# Fitting a minibinder to THAP domain-containing protein 1

Aromatic rings and charged side chains lie close together at this site on THAP domain-containing protein 1, from Pseudocrenilabrinae. A binder has to cover the greasy surfaces without burying charges that lack a partner. All structures and binding outcomes described here came from computational prediction, not measurement.

Target, possibly one domain of the protein: MDRTCCVVGCNVRSHDREGKKLDNGLSFHRFPSWRQREGSHVSDSTKQRRQAWIAAVRRADIEFSAIPSFLLVCSRHFLSGEF

Starting binder, a helical chain of 68 residues: MSKVLKEFREELKKLLKEAGSKSSEEAVKEGDKIYDKALKNNKVSEEMQIKMTLAMGFFETIVDDMQN

Here is the predicted structure of the unmutated complex.
């Protein structure tokens, strides 16, 4: 399954132009969930994390309450700490 | 400063290795404890706190992906 990182300016992909999976050690992940039913501390913390990702990705089309499941961020940003 | 972020990420990576034996709720709560402790025990700039928050987001979504 082809995946691309949705961070503006990131060109990381899961497959090359010929459809071959790239062996780059990276994974692709959905936006963090807002966990509302596990207490106020967890709710506040998970909300902050989801908001931080939305801000870091710098796309104008992302709604906090409805992020499409195909929007993924690659693990390069976890390793580098840079979005 | 970068040492604080480095150590924080290494603690999260260690917890990820153990996450398969826990519920995602339990793993996230343990990650939260590591995050809160790091903020309490260190002088963390606003820029560093943002990077730690982004890393916690990765930890949470990786944990969720392990359960699915």
């Amino acid at each position: 399954m082809d995946r691309t990182c949705c961070v503006v300016g990131c060109n990381v992909r899961s497959h090359d132009r010929e459809g071959k999976k790239l062996d780059n050690g990276l994974s692709f992940h959905r936006f963090p969930s807002w966990r509302q039913r596990e207490g106020s501390h967890v709710s506040d913390s998970t909300k902050q994390r989801r908001q931080a990702w939305i801000a870091a990705v710098r796309r104008a089309d992302i709604e906090f309450s409805a992020i499409p499941s195909f929007l993924l961020v690659c693990s390069r940003h976890f390793l580098s700490g840079e979005f | 400063m970068s040492k604080v972020l480095k150590e924080f990420r290494e603690e999260l990576k260690k917890l990820l290795k153990e996450a398969g034996s826990k519920s995602s709720e339990e793993a996230v709560k343990e990650g939260d404890k590591i995050y809160d402790k790091a903020l309490k025990n260190n002088k963390v700039s606003e820029e560093m706190q943002i990077k730690m928050t982004l890393a916690m987001g990765f930890f949470e979504t990786i944990v969720d992906d392990m359960q699915n």

Every swap was made in the binder. Each variant was built on and compared with the reference, the best design up to that point, and its swaps were kept only if it became the new reference.

## 1. G57→Y

G57, in the binder's third helix, only grazed target P32, R49 and W53. With tyrosine there, the variant came out far behind in the prediction and had no reliable pose. The helix probably lay too close to the target to admit a ring.

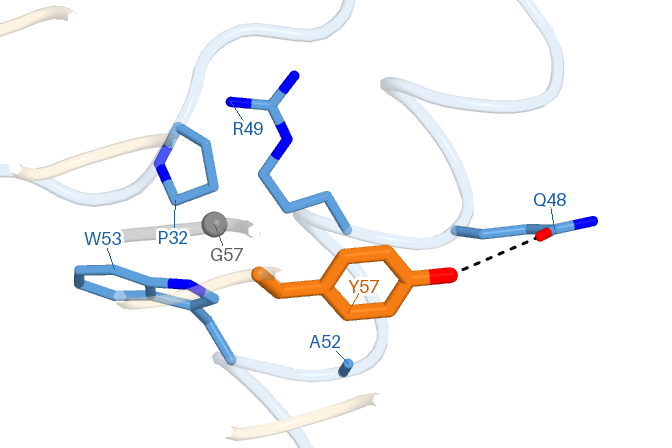
G57→Y near target P32, R49 and W53, with the old side chain gray, the new one orange and target residues blue. The close-ups each come from a single predicted structure, whose polar contacts are dashed; the discussion ignores those that don't recur across predictions.

## 2. D65→I

Near the end of the same helix, D65 hydrogen-bonded to target H29 and formed a salt bridge with R30. Isoleucine was predicted to be strongly deleterious. No dependable complex emerged, plausibly because a hydrocarbon side chain could replace neither polar interaction.

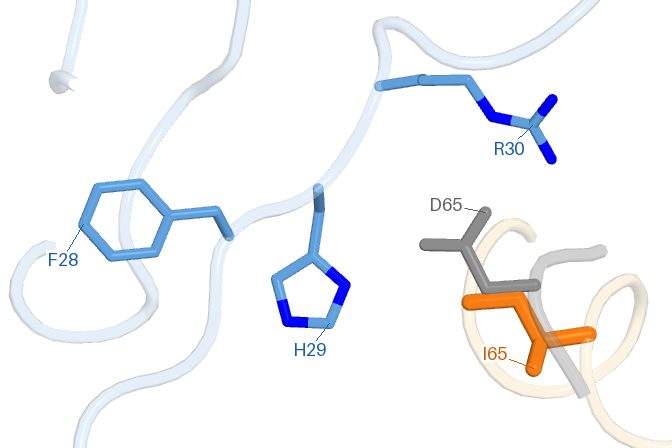
D65→I beside target H29 and R30.

## 3. R9→I

R9, in the first helix, hydrogen-bonded to the backbone of target F78. This variant came out ahead in the prediction and became the reference. I9 rested against F78, as did binder L12 and L16. Nonpolar cover for that ring apparently outweighed lost hydrogen bonds, including those to target R35 and H41.

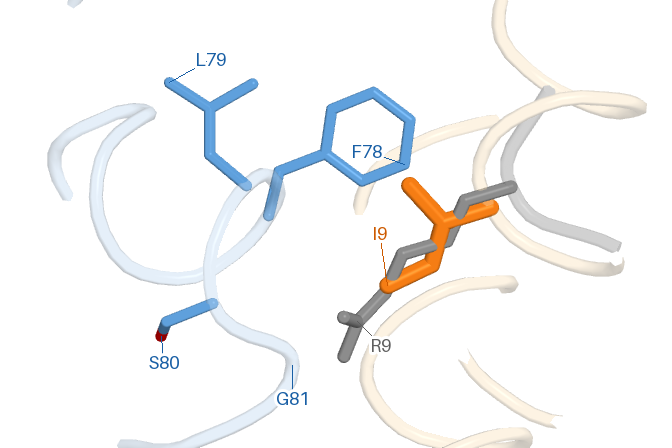
R9→I beside target F78 and L79.

## 4. E60→F

E60, in the third helix, formed a salt bridge with target R49. The prediction put phenylalanine far behind, with no trustworthy pose. Removing the arginine's charge partner, adding bulk, or both could have been responsible.

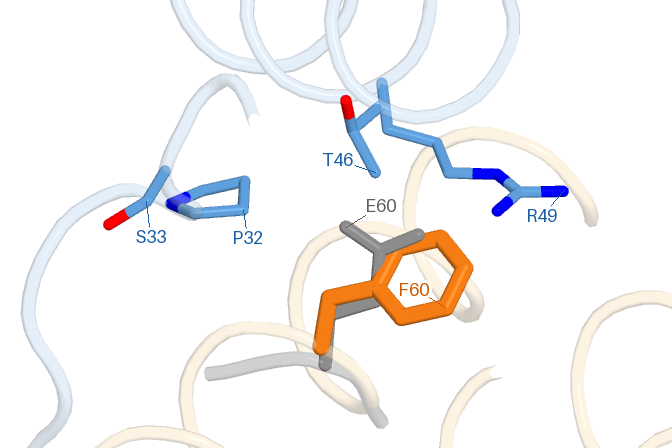
E60→F near target T46 and R49, with the variant laid onto the earlier design's pose.

## 5. V28→L/D36→T/F58→V

In the second helix, V28 leaned on target R35 and D36 brushed H41. F58, in the third, filled a pocket lined by target H29, W53, V73, C74, S75, H77, F78 and F83. Together the swaps were predicted to be deleterious.

The pose shifted: L28 added target V42, T36 had no lasting contact, and V58 no longer reached target V73 through H77. An underfilled pocket was a plausible cause, though no swap was isolated.

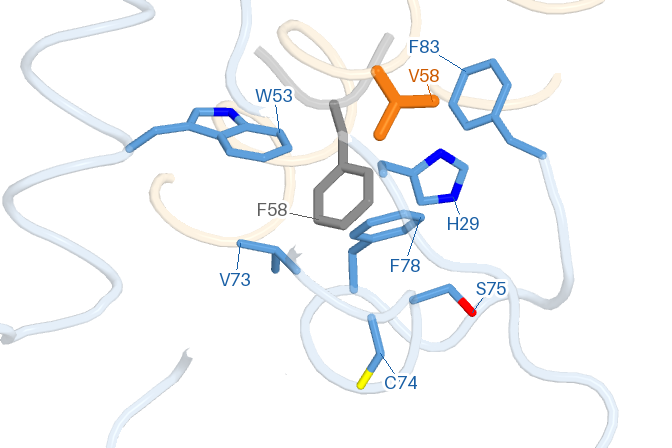
F58→V among target H29, W53, F78 and F83.

## 6. T53→G/L54→V/A55→V

Along the third helix, T53 lay against target Q48 and R49, L54 against A52, W53, A56 and F83, and A55 against F78. The variant came out far behind in the prediction. G53 made only glancing contact, V54 lost target A56, and V55 still met F78. Thinner packing may have contributed, as may the lower helix propensity of all three replacements.

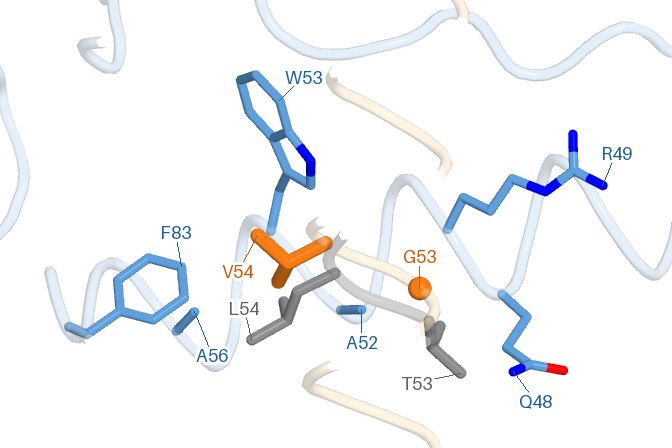
L54→V and T53→G near target R49, A52, W53 and A56.

## 7. I9→R/Y35→H/E60→I

I9 covered target F78, Y35 in the second helix skimmed Q48 and R49, and E60 paired with R49. The combination was predicted to be highly deleterious and could not be placed reliably. It reversed a helpful swap and removed a salt bridge, so the histidine's own effect remained unknown.

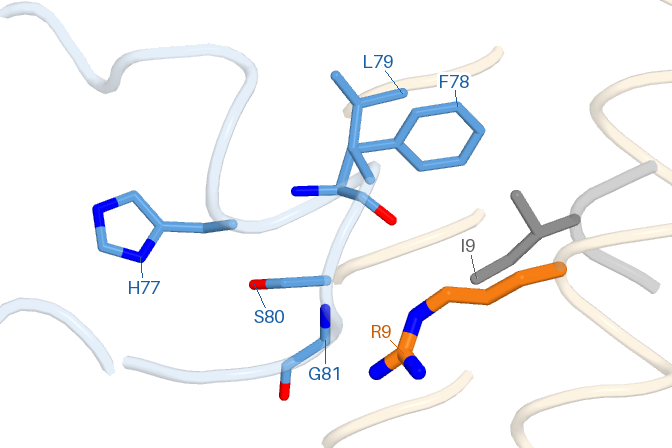
I9→R near target F78 and L79.

## 8. F58→Y

F58 sat in the pocket bordered by target W53 and F83. Adding a hydroxyl left the variant behind in the prediction. Y58 retained only target H29 and F78, suggesting that the pocket lacked room or a partner for the extra polar group.

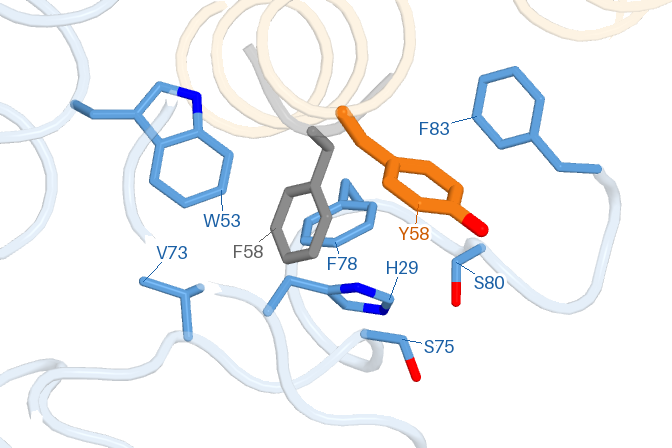
F58→Y among target H29, W53, V73 and F78.

## 9. D32→N/F58→K/E60→D

D32, in the second helix, and E60 both formed salt bridges with target R49, while F58 occupied the pocket. The trio was predicted to be beneficial and became the reference.

In a shifted pose, N32 hydrogen-bonded to target H41, S45 and R49, and D60 kept its salt bridge. K58 paired with target E82 and bonded to the backbone of F83, while I9 moved to L79 and E82. The wider polar network may have helped, but this variant could not apportion credit.

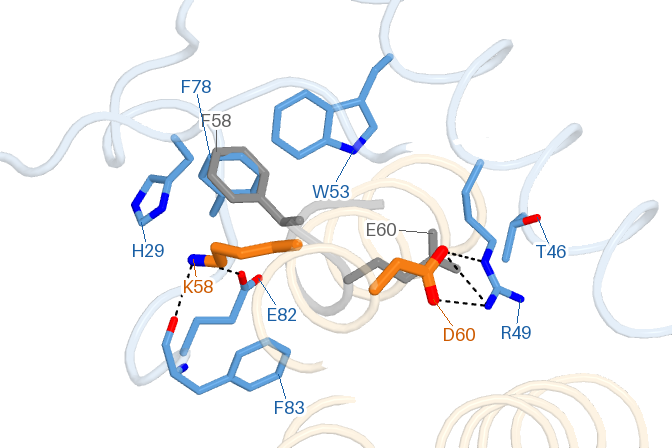
F58→K and E60→D with target R49, F78, E82 and F83.

## 10. I9→R

I9 now lay against target L79 and E82. Restoring arginine came out far behind in the prediction. R9 kept only L79, and binder K58 lost its bonds to target E82 and F83. Isoleucine seemed to support the neighboring interface in this pose too.

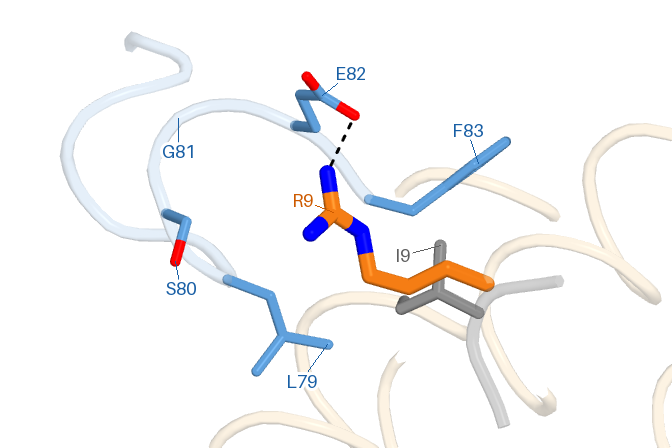
I9→R near target L79, E82 and F83.

## 11. L12→K

L12, in the first helix, touched target F83. Lysine was predicted to be deleterious. K12 gained a salt bridge with target E82, but binder N32 lost its hydrogen bond to target H41. An exposed ion pair was probably a poor trade for nonpolar packing.

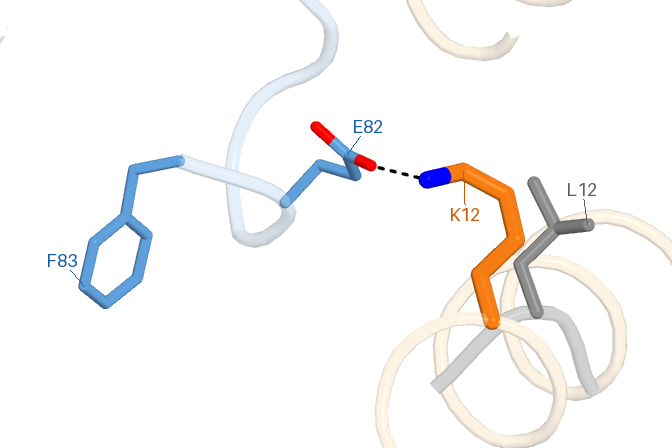
L12→K beside target E82 and F83.

## 12. K58→F

K58 lay along target H29, F78, E82 and F83, pairing its charge with E82. Phenylalanine came out ahead in the prediction, giving a new reference. The ring refilled the pocket, and binder I9 returned to target F78. Filling the pocket appeared to be worth more than the salt bridge, so the gain in variant 9 probably came from N32, D60 or both.

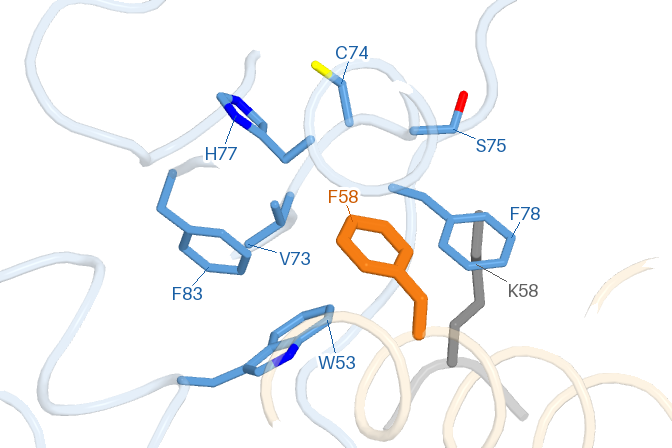
K58→F among target W53, V73, F78 and F83.

## 13. N32→T

N32 rested on target H41 and hydrogen-bonded to S45 and R49. The prediction placed threonine behind. T32 kept only the bond to R49, probably because its short, branched side chain could not span the same partners as an amide.

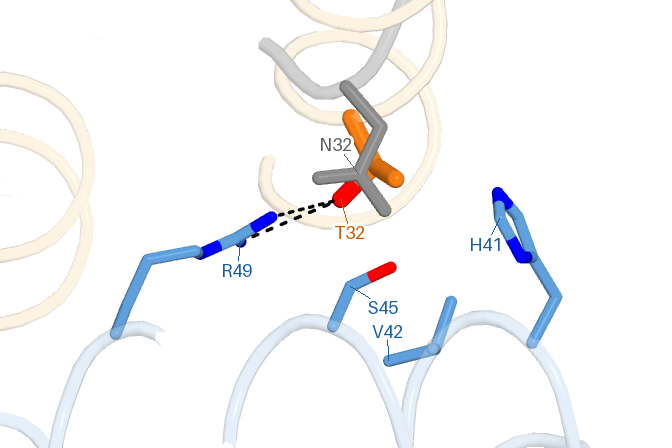
N32→T near target H41, S45 and R49.

## 14. I9→E

I9 was again in contact with target F78. Glutamate was predicted to be deleterious. E9 hydrogen-bonded to target S80 and touched L79 and F83, but left F78, and binder K51 lost its salt bridge. With arginine also trailing, a nonpolar residue seemed better suited here than either charge.

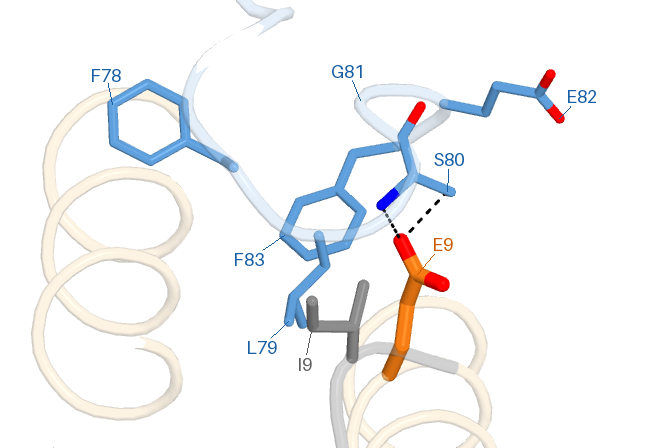
I9→E near target F78, L79, S80 and F83.

## 15. V28→I

V28 lay against target R35 and V42. Isoleucine was predicted to be neutral, and valine stayed. I28 met the same residues, suggesting that the extra carbon was tolerated but added little.

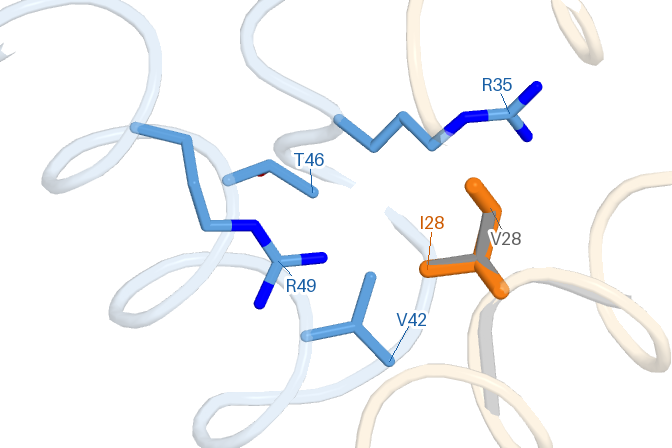
V28→I beside target R35 and V42.

## 16. K51→L

K51, in the third helix, ran along target G81 and formed a salt bridge with E82. The leucine variant came out behind in the prediction. L51 merely grazed target L79, and the first helix lost contact with F78. The charge pair may have helped hold this edge in register.

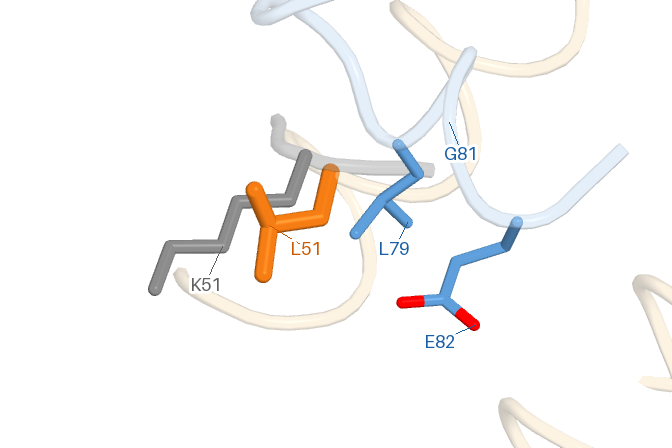
K51→L near target L79, G81 and E82.

## 17. Q67→R

Q67, near the binder's C-terminus, hydrogen-bonded to target R35. With arginine the prediction was essentially unchanged, and glutamine was retained. R67 put a like charge near R35, perhaps tolerated because a chain end is mobile and solvated.

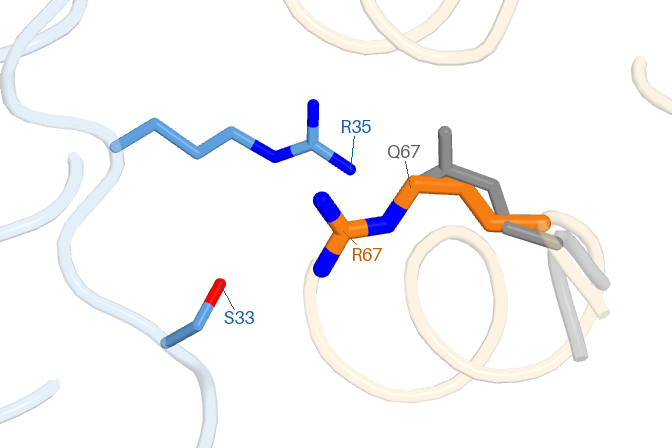
Q67→R near target S33 and R35.

## 18. K51→Y/G57→V/D60→Q

K51 paired with target E82, G57 sat lightly against P32, R49 and W53, and D60 paired with R49. These swaps were predicted to be strongly deleterious, and no credible pose resulted. Lost salt bridges and crowding at binder position 57 were both possible causes.

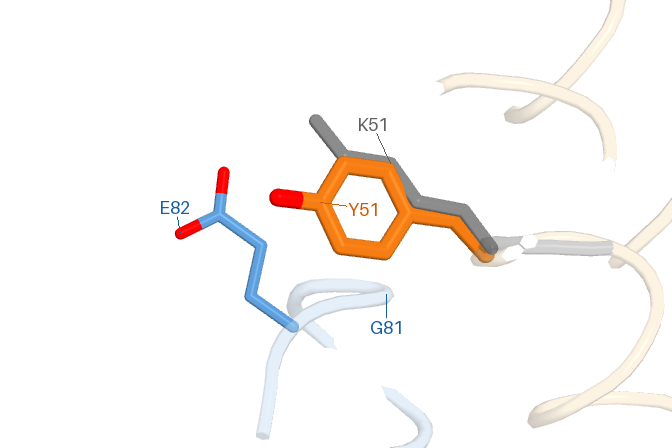
K51→Y beside target G81 and E82, with the variant laid onto the earlier design's pose.

## 19. Y35→F/T53→I/G57→I

Y35 brushed target Q48, T53 contacted Q48 and R49, and G57 lay near P32, R49 and W53. The variant came out far behind in the prediction, with its placement unresolved. Every variant that enlarged G57 fared similarly, which pointed to crowding, although only tyrosine was tested alone.

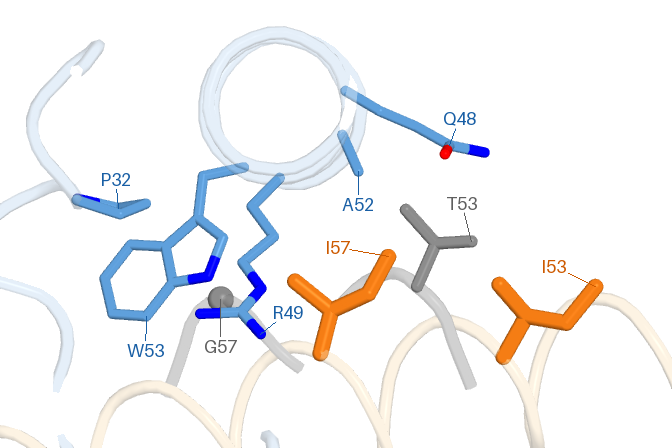
G57→I and T53→I near target P32, Q48, R49 and W53.

## The resulting design

Variant 12 was the best overall, differing from the start by R9→I/D32→N/E60→D. It came out far ahead of the start in the prediction, with a confidently modelled interface.

Final binder: MSKVLKEFIEELKKLLKEAGSKSSEEAVKEGNKIYDKALKNNKVSEEMQIKMTLAMGFFDTIVDDMQN

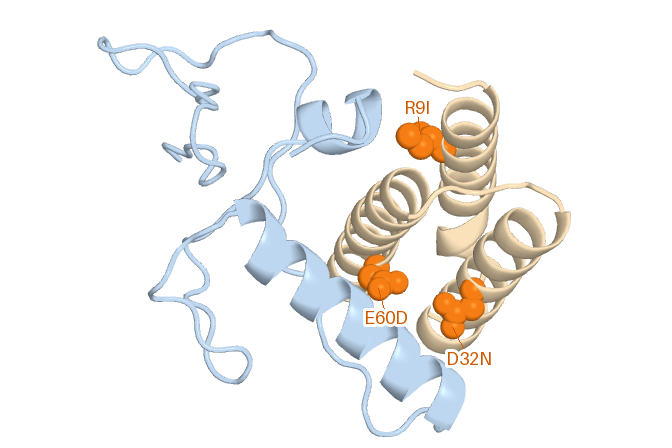
The whole final complex, with the target pale blue, the binder pale orange and side chains that differ from the start as orange spheres.

## What the predictions favor

The binder's third helix carried most of the interface. The predictions favor phenylalanine at 58, filling the pocket around target W53, V73, F78 and F83, and glycine at 57, where the helix approaches closely. Binder L54 extended the nonpolar contact, though it was never varied alone. In the first helix, they favor isoleucine at 9, against target F78, and leucine over lysine at 12.

Around this core, they favor matched polar groups: binder N32 among target H41, S45 and R49, an acid at 60 for target R49, aspartate at 65 for target R30, and lysine at 51 for target E82. Aspartate was never compared alone with glutamate at 60. Binder positions 28 and 67 each tolerated the single swap tried alone.

The predictions argue against bulk at 57, a hydroxyl or charge at 58, a charge at 9, and hydrophobic replacements for the salt-bridging residues at 51, 60 and 65.